Q: The target is Elongin-B: MDVFLMIRRHKTTIFTDAKESTTVYELKRIVEGILKRAPEDQRLYKDDLLLNDSKTLGDCGFTNQTARPQAPATVGLAFRLSDDSFEQLRIEPFSSPPELPDVMKPQDSGSTANEQAVQ

The starting binder is a nanobody, numbered sequentially along its chain: EVQLVESGGGVVQPGGSLRLSCAASGFTVSENVMYWYRQAAGIERELIAAIMKAGYTQYVDSVKGRFTISRDNSENTMYLQMNSLRAEDTGLYYCATLIRLSSDDYDVYWGQGTLVTVSS

This is the structural model for those sequences.
């Protein structure tokens, strides 16, 4: 099963697809390929929960139902600062796009199915 | 040999449009995630758009609604259509791809970049 992810640290975003059977360690190798930081210098998170290298993404709760192409699931990323410490997880929020339904064209609907706003 | 060659950069007025191309060789664009990054002077490269192996697209908020990533699998080429350009869009634009080298080994290949300048 395919899962669609955005891996995020500060203002950095990596979009990638993977499998539910992909391990957390393998995901760190993808991050290494892009950001050139070794897996042992990375921590990955689902929300605030630190993910274990040996678990699959599916075991961590990333499924094709929750990590969808149109709404990728977020994986938090933090880097090692020193032999003894990692930075705190911090993800800069995206600017929210305006919610723009057809708000500029409200309809007078009489709740008649398949009818215009009148009758 | 994996190679990526960007083209289509240039000078354009604010509000204008440009179309960037990324010609790929040594791999198949439809089988790999592909990216557009940009780098303004004095800052790190930032992701702006991605196209997944299955063809789904993702954008950072600053370009949503203005930029469209696409690909032509028969030409093995990725594109970035940039509309409503702003001065902050000025920078060197790179395409990139993530290639799986083995079951546990991945690397990213970068093009050389094409310069986009938005100025009046």
């Amino acid at each position: 099963m395919d899962v669609f992810l955005m891996i995020r640290r500060h203002k950095t975003t990596i979009f990638t697809d993977a499998k539910e059977s992909t391990t957390v360690y393998e995901l760190k190798r993808i991050v290494e390929g892009i950001l050139k930081r070794a897996p042992e210098d990375q921590r990955l998170y689902k929300d605030d929960l630190l993910l274990n290298d040996s678990k699959t993404l599916g075991d961590c709760g990333f499924t094709n139902q929750t990590a969808r192409p149109q709404a990728p699931a977020t994986v938090g990323l933090a880097f090692r600062l020193s032999d003894d410490s990692f930075e705190q997880l911090r993800i800069e929020p995206f600017s929210s796009p305006p919610e723009l339904p057809d708000v500029m064209k409200p309809q007078d609907s009489g709740s008649t199915a398949n009818e215009q706003a009148v009758q | 040999e994996v190679q990526l060659v960007e083209s289509g950069g240039g000078v354009v007025q604010p509000g204008g449009s440009l179309r960037l191309s990324c010609a790929a060789s040594g791999f198949t664009v439809s089988e790999n995630v592909m990216y557009w990054y940009r780098q303004a002077a004095g800052i790190e490269r930032e992701l702006i758009a991605a196209i997944m192996k299955a063809g789904y697209t993702q954008y950072v908020d600053s370009v949503k609604g203005r930029f469209t990533i696409s690909r032509d699998n028969s030409e093995n080429t990725m594109y970035l259509q940039m509309n409503s350009l702003r001065a902050e869009d000025t920078g060197l634009y790179y395409c990139a791809t993530l290639i799986r080298l083995s079951s546990d080994d991945y690397d990213v290949y970068w093009g050389q970049g094409t310069l986009v300048t938005v100025s009046s």

A: All structures and binding effects here are model predictions, so experiments could show something different.

Q: Tell me whether R100V, in the binder's CDR3, leaves predicted binding better or worse than at the start.

A: Worse. R100 only grazes target E26, yet with valine the binder has no reliable placement. A positive charge near that acidic helix residue may matter more than the faint contact suggests.

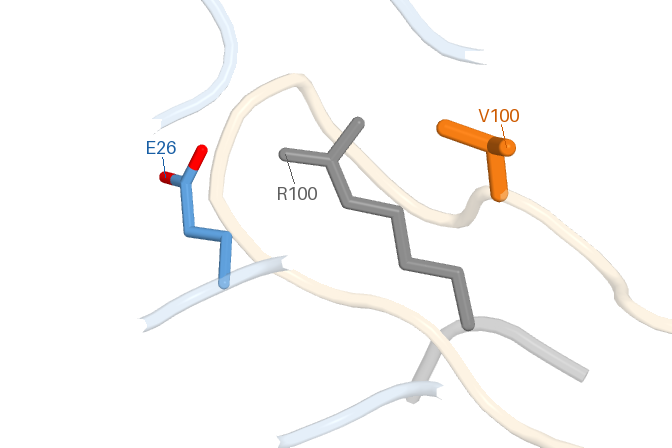
R100V beside target E26, with the old side chain gray, the new one orange and target residues blue. These views use one predicted model apiece and draw its polar contacts as dashes; a bond that most other predictions lack is treated as absent in the text.

Q: Indicate whether R100H raises, lowers or preserves predicted binding.

A: Lowers it, again without a dependable pose. Histidine is shorter than arginine and mostly neutral, so, like valine, it probably offers target E26 little attraction. R100 stays.

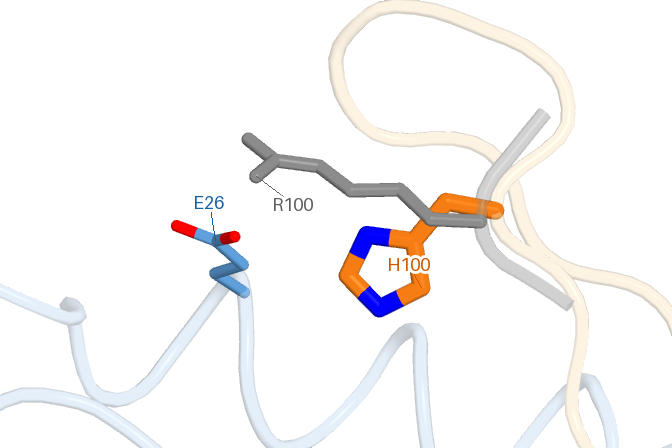
R100H laid onto the earlier pose, near target E26.

Q: Does V33L, in CDR1, make the binder stickier?

A: No, it is predicted to be about equally sticky. V33 brushes target F15, T16 and D17. Leucine rests against T16, but the binder shifts and its L98 loses contact with target I30. Gain and loss may cancel, and the edit is not kept.

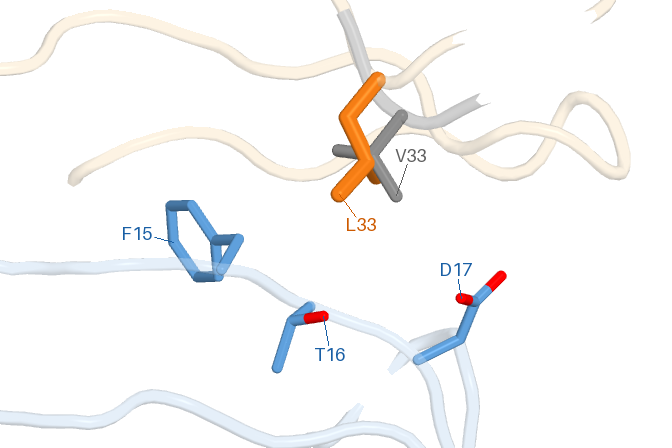
V33L with target F15, T16 and D17.

Q: Is binding better or worse with V33K?

A: Worse in the prediction, which settles on no clear arrangement. Although target D17 is nearby, a long, charged lysine may fit against this strand less easily than valine or leucine.

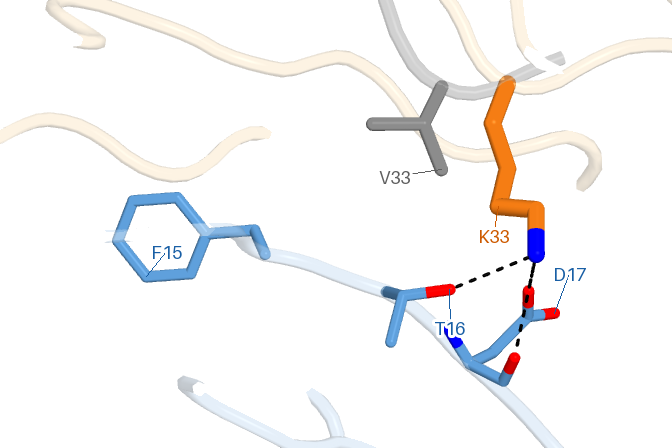
V33K with target F15, T16 and D17.

Q: Does D104Q, in CDR3, raise, lower or preserve binding?

A: It is expected to preserve it. D104 sits near the like charge of target E26, and its backbone hydrogen-bonds to target R29. Glutamine removes the repulsion and leans on E26, but that bond disappears, plausibly an even trade. The start remains the best design so far.

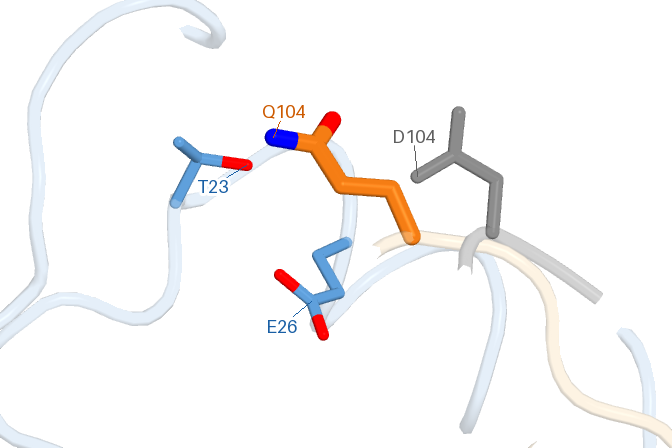
D104Q with target T23 and E26.

Q: Does Y35R, in CDR1, make the binder stickier?

A: No, far less sticky by prediction. Y35 hydrogen-bonds to the backbone of target F15, whereas the arginine variant cannot be placed with confidence. The rigid ring probably presents its hydroxyl to the strand in a way a flexible, charged side chain cannot copy.

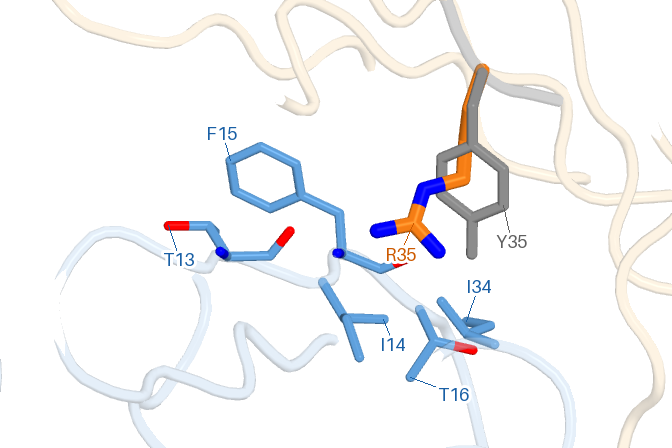
Y35R laid onto the earlier pose, with target T13, I14, F15, T16 and I34.

Q: Tell me whether Q58F, in CDR2, leaves modelled binding better or worse.

A: Worse. Q58 lies against target F15 and P72 and hydrogen-bonds to the backbone of P69. With phenylalanine the pose is uncertain, perhaps because its side chain cannot donate that bond.

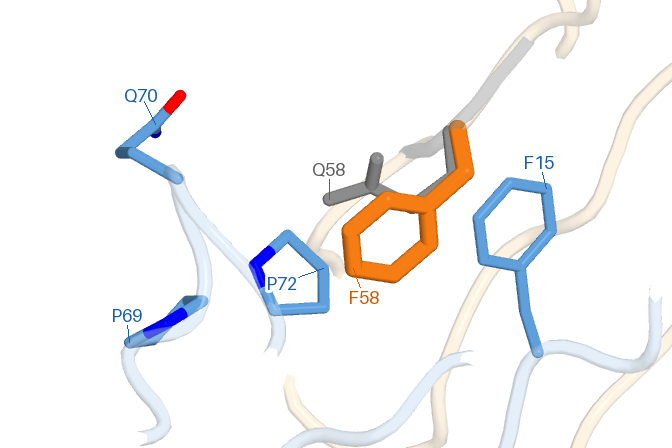
Q58F laid onto the earlier pose, with target F15, P69, Q70 and P72.

Q: Indicate whether Y56R, also in CDR2, raises, lowers or preserves predicted binding.

A: Lowers it sharply. Y56 nestles against target F4 and P69, while arginine yields no trustworthy pose. Those nonpolar rings likely suit an aromatic partner much better than a charged one.

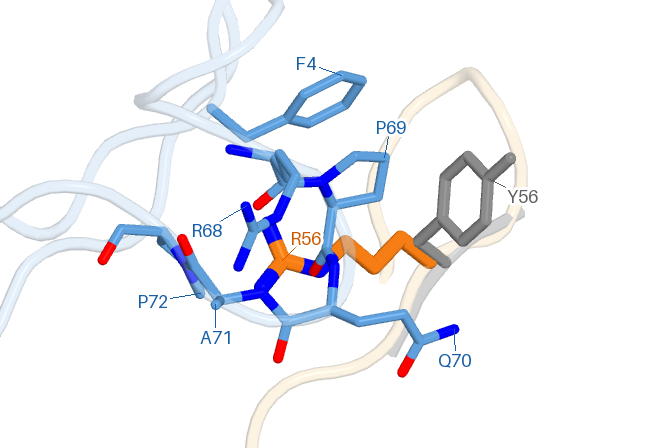
Y56R laid onto the earlier pose, with target F4 and R68 through P72.

Q: Does V108L, in CDR3, make the binder stickier?

A: Yes, it is predicted to be far stickier. V108 touches G33 and I34 on the target helix. Leucine keeps the I34 contact and adds a backbone-to-backbone hydrogen bond with G33. Its extra reach may let the main chain settle into bonding position. This variant becomes the best design so far.

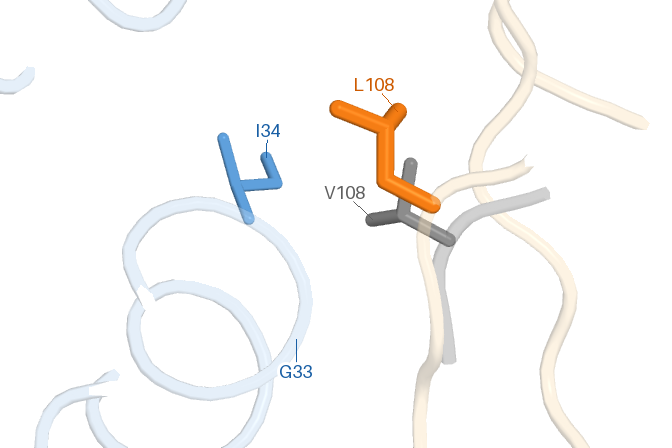
V108L with target G33 and I34.

Q: With L108 in place, does K53R in CDR2 leave binding better or worse?

A: Better, as modelled. K53 already makes a salt bridge and a backbone hydrogen bond to target D17. Arginine retains both, presses against D17 and adds a hydrogen bond to that residue's backbone, probably helped by its broad tip with several donors. R53 is carried forward.

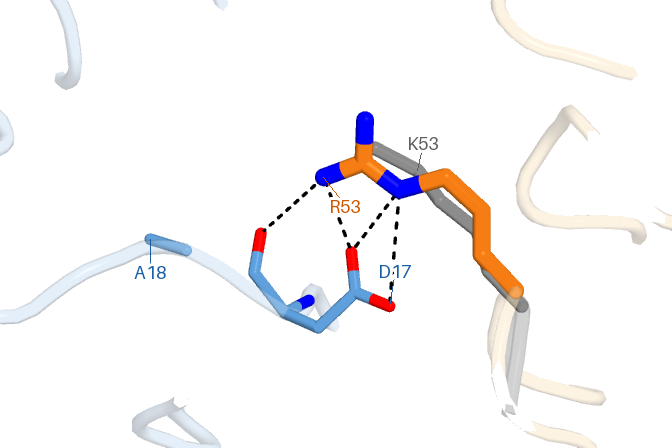
K53R with target D17 and A18.

Q: Do Q58Y in CDR2 and D105R in CDR3 together raise, lower or preserve binding?

A: They raise predicted binding, and both join the best design so far. Y58 keeps glutamine's contacts with target F15 and P72 and the bond to P69's backbone, while also packing against P69. Unlike phenylalanine, tyrosine offers both a ring and a donor.

Binder D105, initially salt-bridged to target R29, hardly reaches it by this stage, and R105 finds no lasting partner. The binder also moves, losing R53's packing on target D17 and D107's salt bridge to target K36. Tyrosine looks the likelier contributor, but neither edit is tested alone.

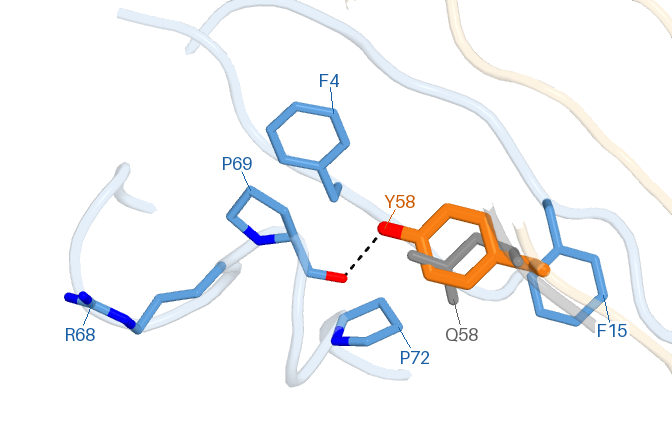
Q58Y with target F4, F15, R68, P69 and P72.

Q: Does R53N make that design stickier?

A: No, less sticky in the prediction. Arginine's salt bridge and backbone hydrogen bond to target D17 give way to a glancing touch, and the pose changes. Asparagine seems to lack the necessary reach and charge.

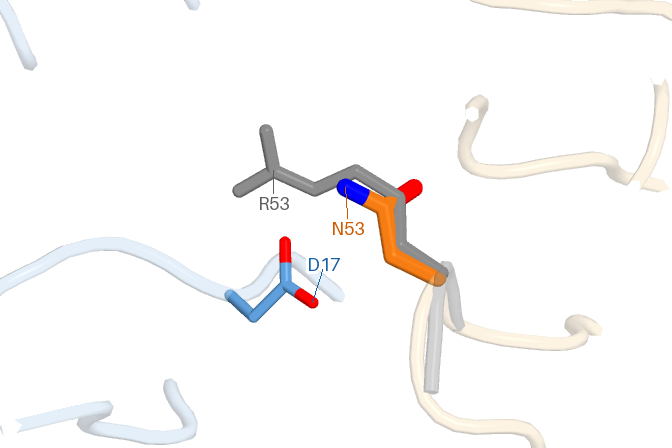
R53N near target D17, with the old binder laid onto the new pose.

Q: Tell me whether L108Y leaves binding better or worse than in the best design so far.

A: Far worse, as computed. Leucine sits against target I34, while the tyrosine variant has no convincing placement. Given that valine and leucine both fit, the large, polar-tipped ring may be too bulky beside the helix.

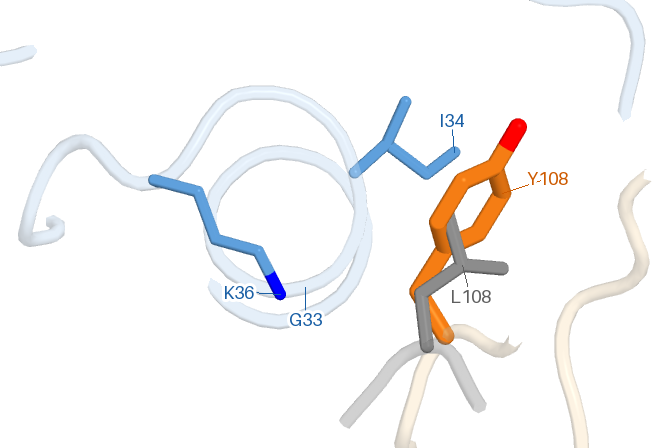
L108Y with target G33, I34 and K36.

Q: Indicate whether R53G raises, lowers or preserves expected binding.

A: Lowers it. The binder repositions, and glycine scarcely meets target D17, with neither the salt bridge nor the backbone bond. As with asparagine, this suggests a need for a long, positive side chain, so R53 stays.

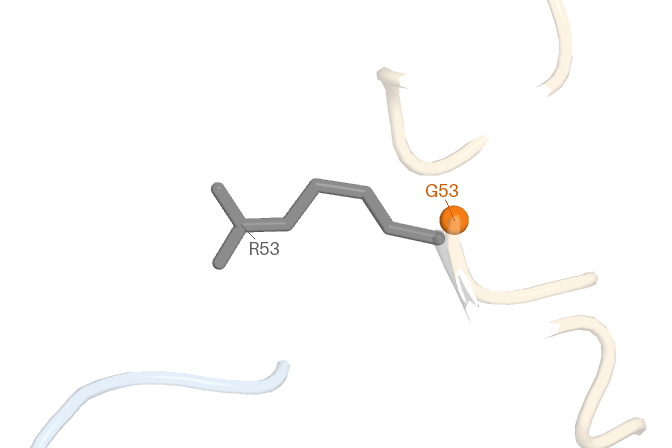
R53G, with the old binder laid onto the new pose and no target residue close enough to draw.

Q: Do Y35V in CDR1 and M52N in CDR2 together make the binder stickier?

A: No, they are predicted to make it much less sticky, with no reliable pose. Valine lacks the hydroxyl Y35 offers the backbone of target F15. Asparagine is shorter and more polar than M52, which spreads across target F4, F15, T16 and D17. Either loss could matter, and this variant cannot separate them.

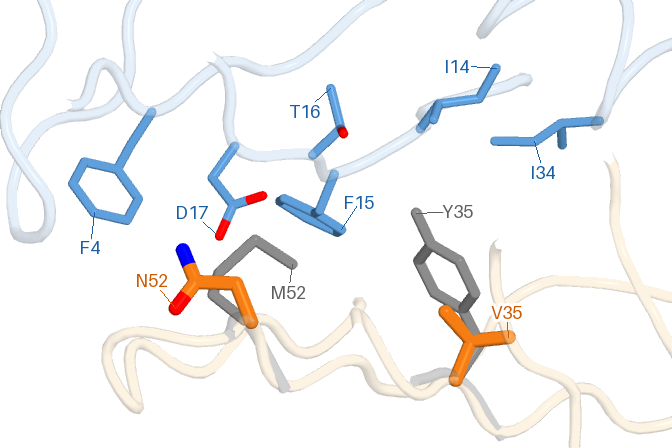
Y35V and M52N laid onto the earlier pose, with target F4, I14 through D17, and I34.

Q: Does Y56M leave binding better or worse?

A: Worse, by prediction. Methionine still contacts target F4 and P69, but the pose shifts: binder Y58 stops packing against P69, while binder D107 regains its salt bridge to target K36. A flexible chain may support the neighboring Y58 less well than a ring does. Y56 stays.

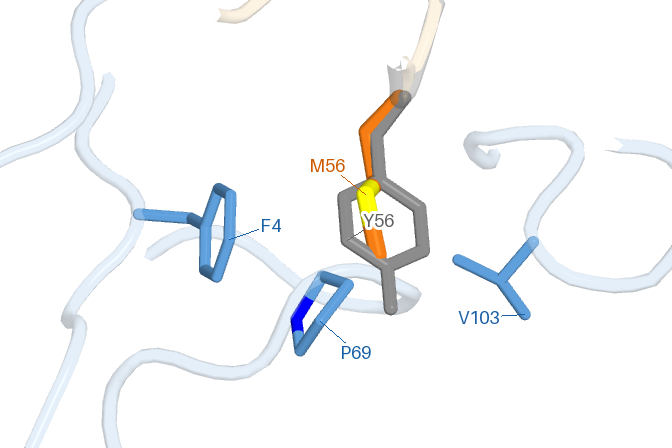
Y56M near target F4 and P69, with the old binder laid onto the new pose.

Q: Which design is best overall?

A: The one carrying K53R, Q58Y, D105R and V108L, which has a confidently modelled interface and is predicted to bind far better than the start: EVQLVESGGGVVQPGGSLRLSCAASGFTVSENVMYWYRQAAGIERELIAAIMRAGYTYYVDSVKGRFTISRDNSENTMYLQMNSLRAEDTGLYYCATLIRLSSDRYDLYWGQGTLVTVSS

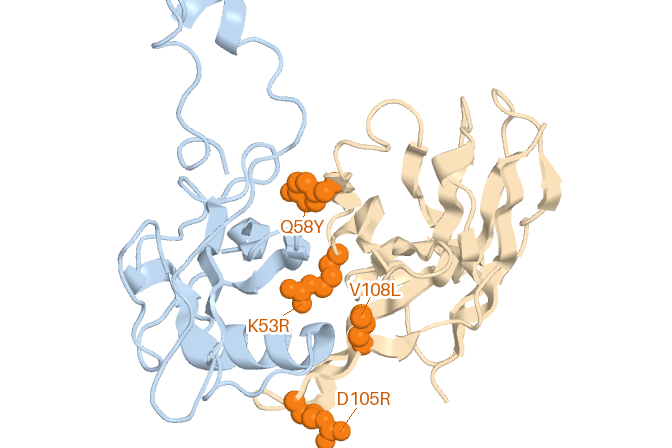
The final complex, with the target pale blue, the binder pale orange and side chains that differ from the start as orange spheres.

Q: What does this target want from a binder?

A: Along the target's strands, the predictions favor binder Y35 bonding to the backbone of target F15, with the binder's nonpolar L47, A50 and M52 gathered around that residue. They favor a long, positive side chain at binder position 53, preferably arginine, facing target D17. Tyrosines at 56 and 58 cover the target's F4, F15, P69 and P72 patch, although Y58 is only assessed together with R105.

At the target's helix, they favor a medium-sized hydrophobic side chain, leucine, at binder position 108 against I34, with binder R100 and Y106 engaging target E26. Leucine at binder position 33 and glutamine at 104 are tolerated without gain.

They disfavor positive charge at binder positions 33, 35 and 56, shorter neutral residues at 53 and 100, loss of the ring at 56, a ring without a hydrogen-bond donor at 58, and a bulky aromatic at 108.